# Substitutions in an antibody Fv directed at the LRP11 PKD domain

The target was the PKD domain of mouse low-density lipoprotein receptor-related protein 11 (LRP11). The site consisted of β-strands and adjoining loops bearing both hydrophobic and charged side chains.

Target sequence: PVSKAGKDVVLHLPTDGVVLDGRESSDDHAIVLYEWTLQQGDPSSVDMKVPQPGTLRLSRLKEGAYIFQLTVTDSVGQRSSDNVSVTVLPRPYST

Starting Fv: VH: QVQLVQSGAEVKKPGASVKVSCKAFGYTFTEYLNHWVRQAPGQGLEWVGWINPYNGIINYAQKFQGRVTMTRDTSISTAYMELSRLRSDDTAVYYCARRDYTIPGMDIWGQGTMVTVSS VL: DIQMTQSPSSVSASVGDRVTIACRASESIERRLNWYQQRPGKAPQLLIYAASRLESGVPSRFSGSGSGTDFTLTINSLQPEDFATYYCQQYIGLSPTFGGGTKLEIK

Modelled complex:
């Protein structure tokens, strides 16, 4: 399989959510399992939900940098991983 | 309030089949894998298989291939495990459990269903 | 299938002791290892995931370490409620497997 976690994301507060889409991941055997893990960043500073296989909804992100990893597994057990970064910047001006 | 509630204990004869239900409460059933794990009296945990309730994809342990069928009914948030051609060494407590795709552990388990196979 | 070997199979200890339980995989599982606690008559409960991360609500006296094939669960300052059976479980790929368990008994 080939995991594709999507393009890196930059957000500016107050925007604190994004959906990562790994459904462009491919394989010549069907992908049967998608897993999203936080590789870098504070796990207490983000809510993660998987509304459907291959997607990750992030919400309540705090200022900082995060790296998420998408691992895909095909029907014969072969795996591939891809990382995507999410950078959350402060408001451009104080509020 | 997040919980899995399983059907009641079963007593079966060798050669019969059993179907155990597992109803999800307090969370979106289709967003988590549903696993089945059994434990014979005094023994350790043995994985039986999983079903993805979103799309119905299954994966069974090799030991149970050909004897187990896992299904689900998303309209009532319920997973099922059916084990056929029962034998005495299938006597065990059968647990269902959910697995998060982001925290990859079985974080919520059902109460277990005792299945006794005896002649 | 990846075989998970736990040692010891049982251990006796006193309240306040430090206990270490080992788990070995037959091939590398990276850090894809969970630990579960099972009290008598109860369903297992997730303690640790990703080898070292504590599940929500788990006391800080529990810790996990290791990667590759060798992993440990450590309980610092044992409490009465910690007397249970502990299982490791790998999740690298489609077919998770459990270790044989380690029963922790009061001395």
């Amino acid at each position: 399989p080939v995991s594709k976690a999507g393009k890196d994301v930059v957000l500016h507060l107050p925007t604190d959510g994004v959906v990562l889409d790994g459904r462009e991941s491919s394989d010549d055997h069907a992908i049967v399992l998608y897993e999203w893990t936080l590789q870098q960043g504070d796990p207490s500073s983000v809510d993660m939900k998987v509304p459907q296989p291959g997607t990750l909804r992030l919400s309540r992100l705090k200022e900082g940098a995060y790296i998420f990893q998408l691992t895909v597994t095909d029907s014969v057990g072969q795996r591939s991983s891809d990382n995507v970064s999410v950078t959350v910047l402060p408001r451009p001006y104080s509020t | 309030q997040v919980q899995l509630v399983q059907s009641g204990a079963e007593v079966k004869k060798p050669g019969a089949s059993v179907k155990v239900s597992c109803k999800a409460f307090g969370y979106t059933f289709t967003e988590y894998l549903n696993h089945w794990v059994r434990q014979a009296p005094g023994q350790g945990l043995e994985w039986v298989g999983w079903i993805n309730p979103y799309n119905g994809i299954i994966n069974y342990a090799q030991k149970f291939q050909g004897r187990v069928t896992m299904t689900r009914d998303t309209s009532i948030s319920t997973a099922y495990m059916e084990l056929s051609r029962l034998r005495s060494d299938d006597t065990a407590v059968y647990y269902c459990a959910r697995r998060d795709y982001t925290i990859p552990g079985m974080d919520i388990w059902g109460q277990g269903t005792m299945v006794t196979v005896s002649s | 299938d990846i075989q998970m070997t736990q040692s010891p199979s049982s251990v006796s200890a006193s309240v306040g002791d430090r206990v270490t339980i080992a788990c070995r995989a037959s091939e590398s599982i990276e850090r894809r290892l969970n630990w579960y606690q099972q009290r008598p008559g109860k369903a297992p409960q997730l303690l640790i995931y990703a080898a070292s991360r504590l599940e929500s609500g788990v006391p800080s006296r529990f810790s996990g370490s290791g990667s590759g094939t060798d992993f440990t669960l450590t309980i610092n300052s044992l409490q009465p409620e910690d007397f249970a059976t502990y299982y490791c479980q790998q999740y690298i790929g489609l077919s998770p497997t459990f270790g044989g368990g380690t029963k922790l008994e009061i001395k």

All structures and binding effects were computed, and none was measured. Antibody residues carry the prefix H: (heavy) or L: (light), target residues carry none, and numbering is sequential along each chain. Each round modified the best design so far, called the reference, and its substitutions were kept only if the prediction improved.

## Round 1: H:Asn55Thr/H:Thr102Met

The predicted grip of the H:Asn55Thr/H:Thr102Met variant loosened. In CDR-H3, H:Thr102 had packed against Met48, and the longer methionine also reached Trp36, Thr37 and Leu56. H:Thr55 stayed peripheral. Although polar contacts formed elsewhere, hydrogen bonds were lost between the H:Tyr101 and Trp36 backbones and between L:Arg32 and Thr71, possibly outweighing the added packing.

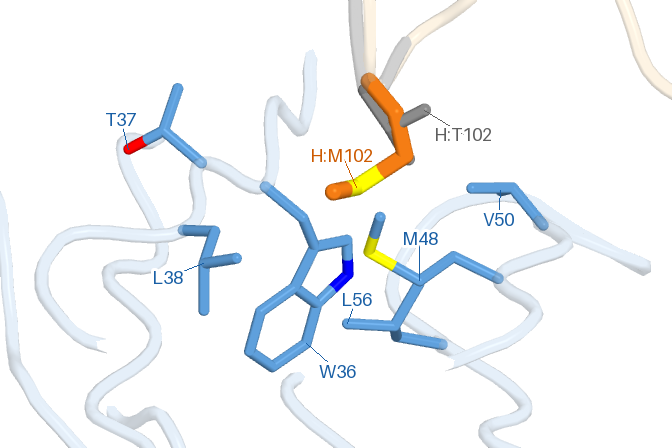
H:Thr102Met, with the old side chain in gray, the new in orange, and target residues including Trp36, Met48 and Leu56 in blue. Only one of the repeated predictions is pictured each time, with dashes for its possible hydrogen bonds; some don't hold up in repeat predictions, and the text doesn't count them.

## Round 2: H:Glu31Leu/H:Trp50Val/H:Arg99Met/H:Tyr101Met

With H:Glu31Leu/H:Trp50Val/H:Arg99Met/H:Tyr101Met, the Fv was predicted to grip far worse. Previously, H:Glu31 lay against Val50 and Pro51, H:Trp50 grazed Val32, H:Arg99 paired with Glu35, and H:Tyr101 covered Leu33 and Val50. The variant, lacking two aromatic side chains and that charge pair, could not be placed reliably, so the cause remained unresolved.

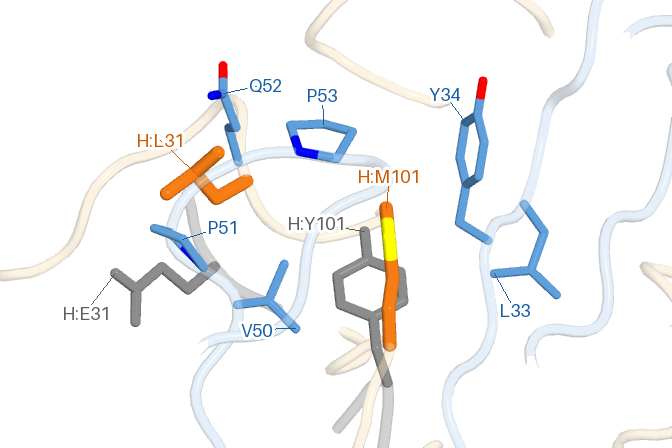
H:Tyr101Met and H:Glu31Leu with Leu33, Val50 and Pro51.

## Round 3: H:Arg99His/H:Thr102Met

Introduced into the reference, H:Arg99His/H:Thr102Met produced a loss in predicted binding. The shorter, mostly neutral histidine gave up the Glu35 salt bridge, while methionine touched Pro43 as well as Met48. H:Tyr101 lost its Leu33 packing and, again, its bond to Trp36, suggesting that a bulky neighbour disturbed this backbone pairing.

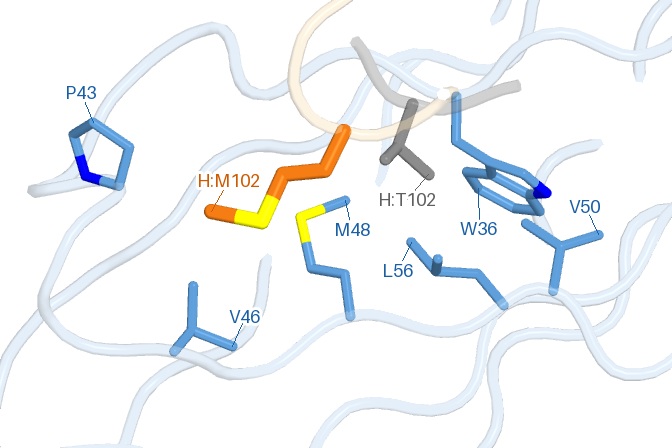
H:Thr102Met with Trp36, Pro43 and Met48.

## Round 4: H:Glu31Met/H:Tyr54Thr

The modelled interaction between the target and the H:Glu31Met/H:Tyr54Thr variant suffered greatly. Methionine preserved the CDR-H1 contacts with Val50 and Pro51. In CDR-H2, tyrosine had rested on Gln52 and Pro53, whereas the small threonine scarcely reached Pro53, making the missing ring the likelier cause.

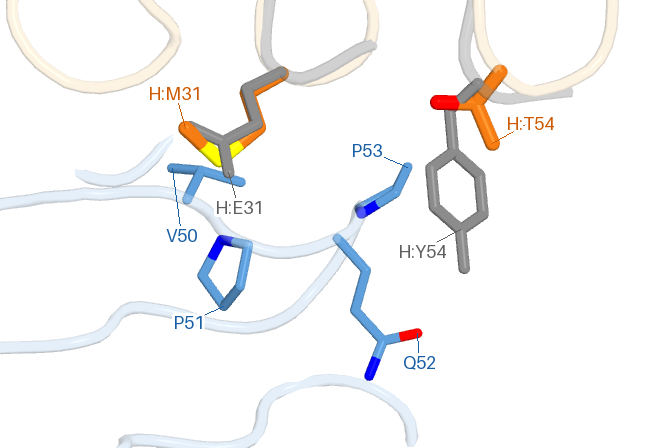
H:Glu31Met/H:Tyr54Thr with the target loop from Val50 to Pro53.

## Round 5: H:Ile57Val/H:Pro104Thr/L:Ile92Asp/L:Leu94Glu

The computed grip of the H:Ile57Val/H:Pro104Thr/L:Ile92Asp/L:Leu94Glu variant loosened sharply, and its placement was uncertain. In the reference, H:Ile57 met Val32, H:Pro104 grazed Glu35, L:Ile92 lay against Arg79, and L:Leu94 covered Val32, Leu33 and Thr73. Burying a carboxylate on that last, largely nonpolar patch was probably costly, though no substitution was isolated.

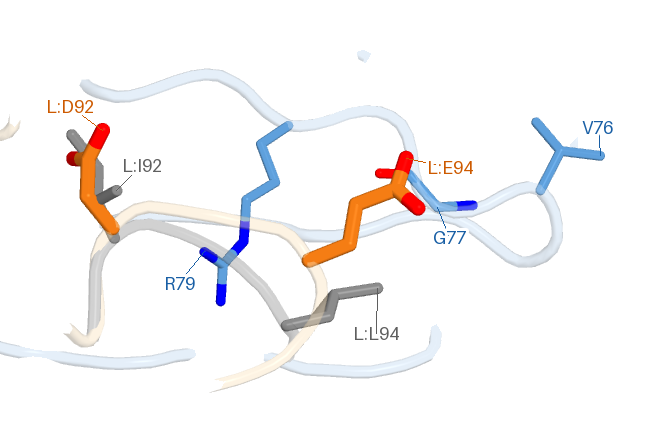
L:Leu94Glu and L:Ile92Asp with Val76, Gly77 and Arg79, the old binder superimposed on the new pose.

## Round 6: H:Tyr101Phe/H:Pro104Leu

With H:Tyr101Phe/H:Pro104Leu, the Fv was predicted to grip better, and it became the reference. Phenylalanine kept the Trp36 backbone bond and Val50 contact but not the Leu33 contact. Where proline had hardly reached Glu35, leucine packed against Glu35 and Thr37. This fuller coverage of the strand plausibly contributed to the joint gain.

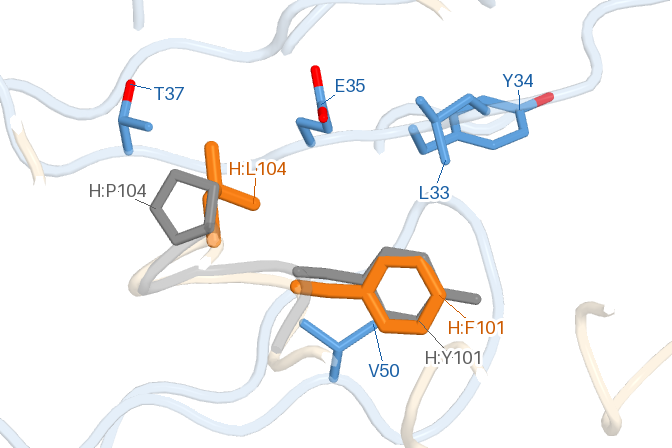
H:Tyr101Phe/H:Pro104Leu with Leu33, Glu35, Thr37 and Val50.

## Round 7: H:Arg99Gly/L:Ile92Leu

Introducing H:Arg99Gly/L:Ile92Leu produced a gain in predicted binding, and both were carried forward. Glycine removed a salt bridge to Glu35, while leucine in CDR-L3 maintained the packing against Arg79. H:Phe101 regained Leu33 and L:Leu94 added Gly77, so the loops may have settled more closely.

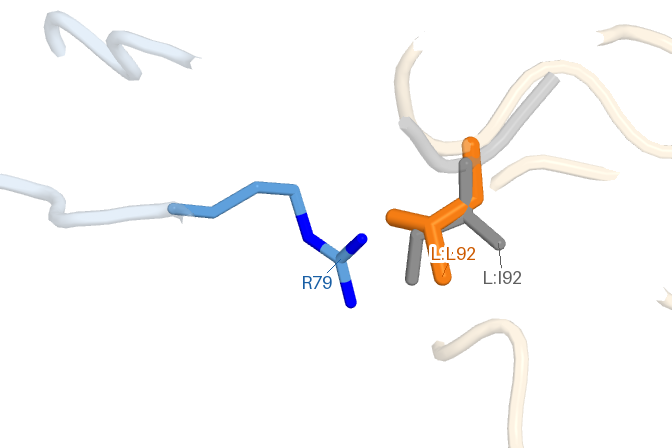
L:Ile92Leu with Arg79.

## Round 8: H:Gly56Ala/L:Glu55Gln

The predicted interaction with the H:Gly56Ala/L:Glu55Gln variant suffered severely. Neither original residue, in CDR-H2 and CDR-L2 respectively, had touched the target consistently, and the variant gave no dependable complex. The contacts did not explain the loss.

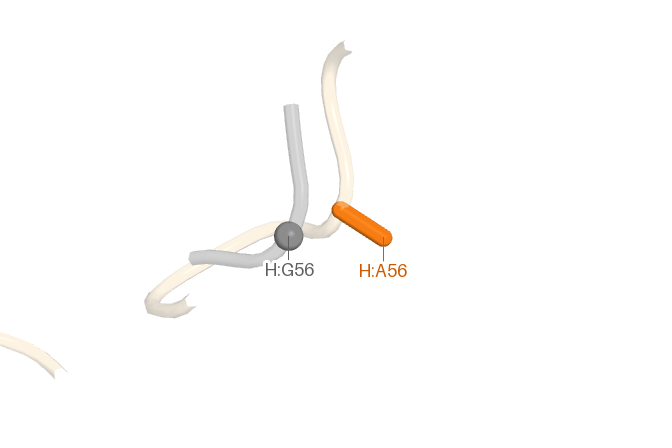
H:Gly56Ala, with no target residue near enough to show.

## Round 9: H:Gly56Ala/L:Arg31Lys/L:Glu55Gln/L:Tyr91Ser

The modelled grip of the H:Gly56Ala/L:Arg31Lys/L:Glu55Gln/L:Tyr91Ser variant tightened slightly, and all four substitutions entered the reference. L:Ser91, like the tyrosine before it, only brushed Glu35, and the other three made no lasting contact. L:Arg53 newly packed against Pro43, suggesting an indirect adjustment. Why the pair from round 8 was tolerated here remained unclear.

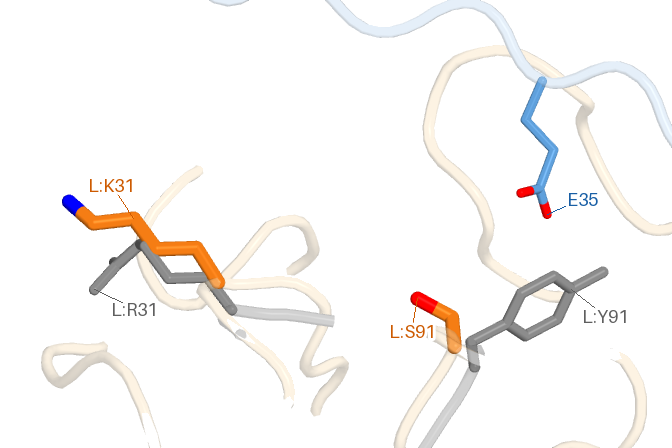
L:Tyr91Ser and L:Arg31Lys with Glu35.

## Round 10: H:Tyr32Glu/H:Leu104Ser

With H:Tyr32Glu/H:Leu104Ser, the Fv was expected to grip far worse. Glutamate lost the tyrosine's marginal contact with Lys49. Serine exchanged packing against Glu35 and Thr37 for a hydrogen bond to Glu35, apparently a poor replacement for nonpolar bulk. Contacts with Pro43 and Gly77 also disappeared, as did a hydrogen bond from H:Tyr54 to Gln52.

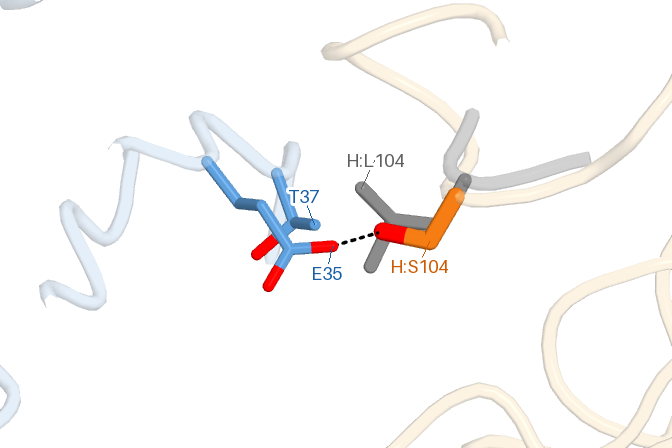
H:Leu104Ser with Glu35 and Thr37.

## Round 11: H:Gly99Arg/H:Leu104Pro/L:Gln55Glu/L:Leu92Ile

Introduced into the reference, the reversions H:Gly99Arg/H:Leu104Pro/L:Gln55Glu/L:Leu92Ile produced a loss in computed binding. Arginine restored its Glu35 salt bridge, L:Ile92 still met Arg79, and L:Glu55 stayed off the target. Proline surrendered the packing against Glu35 and Thr37, which may have mattered more than the recovered charge pair.

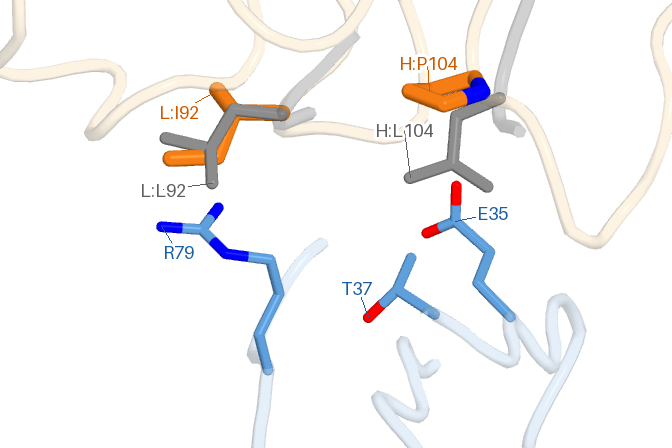
H:Leu104Pro and L:Leu92Ile with Glu35, Thr37 and Arg79.

## Round 12: H:Glu31Tyr/L:Arg32Lys

The predicted interaction with the H:Glu31Tyr/L:Arg32Lys variant was essentially unaffected, so the reference stood. Tyrosine added Lys49 to the Val50 and Pro51 contacts. In CDR-L1, lysine lost the Glu35 salt bridge and Thr71 hydrogen bond that arginine's broader guanidinium group had supported. The two effects may have cancelled.

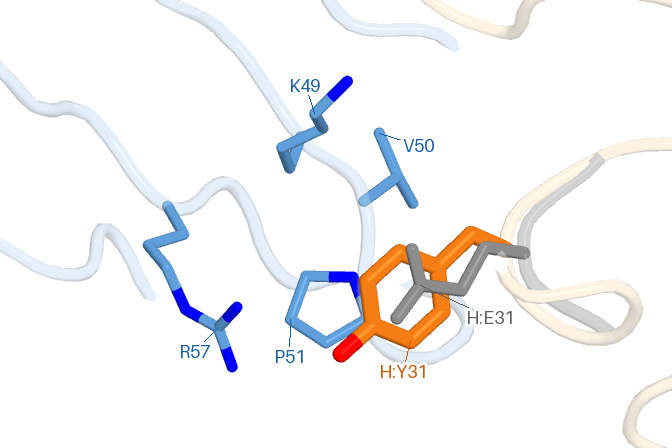
H:Glu31Tyr with Lys49, Val50, Pro51 and Arg57.

## Round 13: H:Tyr54Leu/L:Leu94Asn

The computed grip of the H:Tyr54Leu/L:Leu94Asn variant loosened greatly, with no reliable binding geometry. H:Tyr54 had packed against Gln52 and Pro53 and hydrogen-bonded to Gln52, which a leucine side chain cannot do. Polar asparagine replaced a leucine spanning Val32, Leu33, Thr73 and Gly77. Either change could have been responsible.

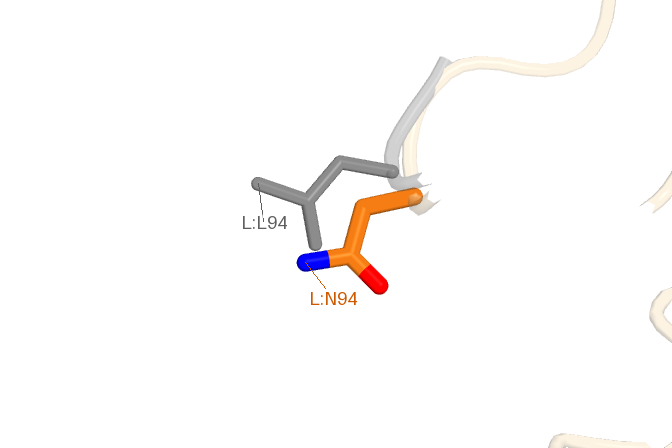
L:Leu94Asn, with the old binder superimposed on the new pose and no target residue near enough to show.

## Round 14: H:Glu31Tyr/H:Asn55Asp/H:Ala56Gly/L:Leu92Ile

With H:Glu31Tyr/H:Asn55Asp/H:Ala56Gly/L:Leu92Ile, the Fv was predicted to grip about the same. Tyrosine gained Lys49 packing and a hydrogen bond to Arg57, while H:Asp55 and H:Gly56 remained peripheral. Perhaps offsetting this, L:Ile92 drew away from Arg79, and the Gln52 hydrogen bond and Gly77 contact were lost.

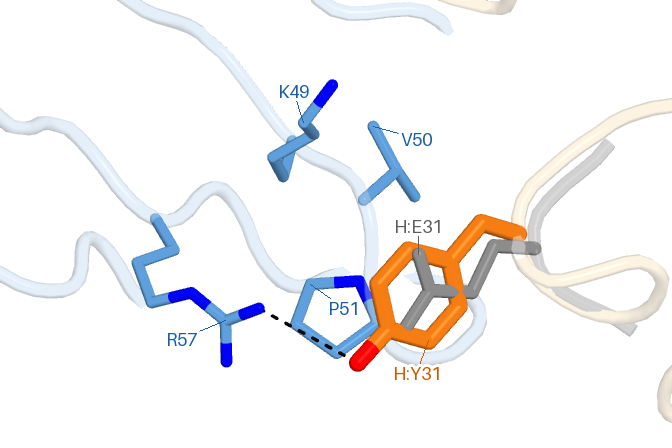
H:Glu31Tyr with Lys49, Val50, Pro51 and Arg57.

## Round 15: H:Phe101Tyr/L:Ser52Asn

Introducing H:Phe101Tyr/L:Ser52Asn produced no net change in predicted binding. Tyrosine retained phenylalanine's contacts with Leu33, Val50 and the Trp36 backbone, suggesting that the hydroxyl mattered little. Neither L:Ser52 nor its replacement engaged the target.

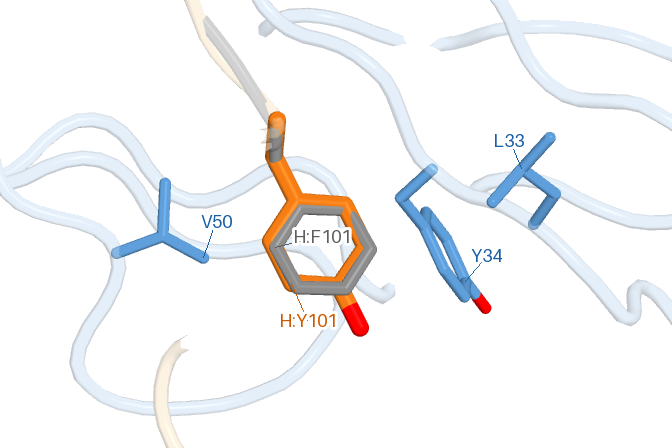
H:Phe101Tyr with Leu33, Tyr34 and Val50.

## Round 16: H:Glu31Tyr/H:Leu104Ile/L:Arg32Lys/L:Arg53Asn

The modelled interaction with the H:Glu31Tyr/H:Leu104Ile/L:Arg32Lys/L:Arg53Asn variant suffered. The pair shared with round 12 behaved as before, and H:Ile104 still covered Glu35 and Thr37. The short L:Asn53 lost arginine's Pro43 packing and its hydrogen bond to the Leu38 backbone. That was the likeliest cause, although isoleucine's different shape could not be excluded.

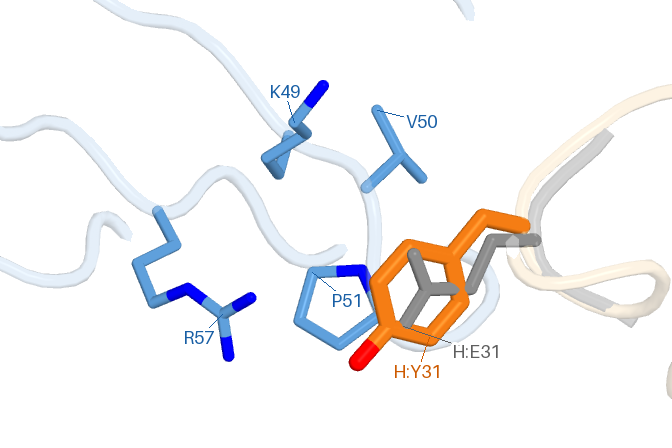
H:Glu31Tyr with Lys49, Val50, Pro51 and Arg57.

## Round 17: H:Asn52Leu/H:Gly99Arg

The predicted grip of the H:Asn52Leu/H:Gly99Arg variant loosened. Leucine, like asparagine, only skimmed Pro53, and arginine again paired with Glu35. However, H:Glu31 left Val50, H:Phe101 left Leu33, and H:Tyr54 lost its Gln52 hydrogen bond, suggesting that the heavy-chain loops had shifted.

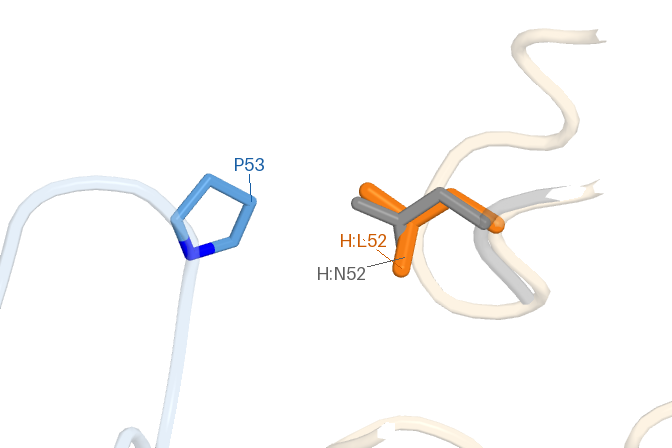
H:Asn52Leu with Pro53.

## Round 18: H:Gly99Arg/L:Ser52Asn

With H:Gly99Arg/L:Ser52Asn, the Fv was computed to grip about as well as the reference. The Glu35 salt bridge returned, and L:Asn52 stayed clear of the target. H:Arg99 therefore appeared roughly neutral, pointing to H:Asn52Leu as the probable liability in round 17.

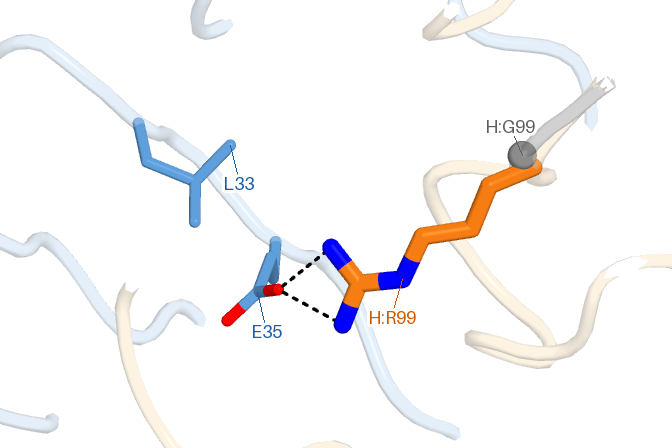
H:Gly99Arg with Leu33 and Glu35.

## Final design and target preferences

The best design was the reference from round 9, predicted to bind far better than the starting Fv through a confidently modelled interface. It carried H:Gly56Ala/H:Arg99Gly/H:Tyr101Phe/H:Pro104Leu and L:Arg31Lys/L:Glu55Gln/L:Tyr91Ser/L:Ile92Leu.

Final Fv: VH: QVQLVQSGAEVKKPGASVKVSCKAFGYTFTEYLNHWVRQAPGQGLEWVGWINPYNAIINYAQKFQGRVTMTRDTSISTAYMELSRLRSDDTAVYYCARGDFTILGMDIWGQGTMVTVSS VL: DIQMTQSPSSVSASVGDRVTIACRASESIEKRLNWYQQRPGKAPQLLIYAASRLQSGVPSRFSGSGSGTDFTLTINSLQPEDFATYYCQQSLGLSPTFGGGTKLEIK

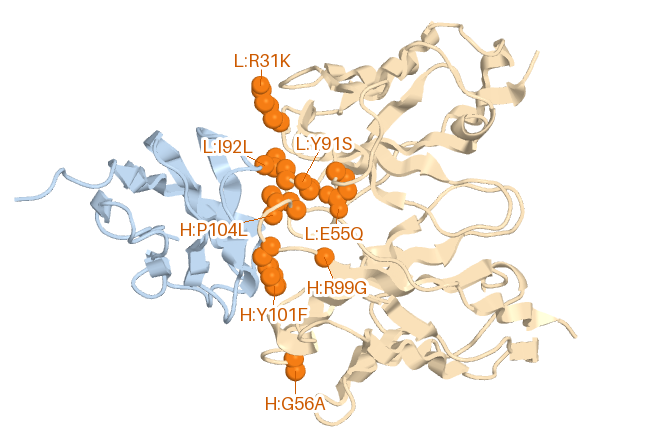
The final complex, with the target in pale blue, the Fv in pale orange and the substituted side chains as orange spheres.

The predictions favored broad packing supported by selected hydrogen bonds, although each preference was inferred from combined substitutions. In the heavy chain, this meant tyrosine at H:54 against Gln52 and Pro53, leucine at H:104 over Glu35 and Thr37, and phenylalanine or tyrosine at H:101, with its backbone paired to Trp36 and a compact threonine beside it at H:102. In the light chain, it meant leucine at L:94 on the Val32 and Leu33 patch, an aliphatic residue at L:92 against Arg79, and arginine at L:53 reaching the Leu38 backbone. L:Arg32 paired with Glu35, and a further salt bridge from H:99 offered no evident advantage.

The predictions disfavored variants with polar or acidic residues at L:94, small or polar residues at H:104, no ring at H:54, methionine at H:102 or leucine at H:52.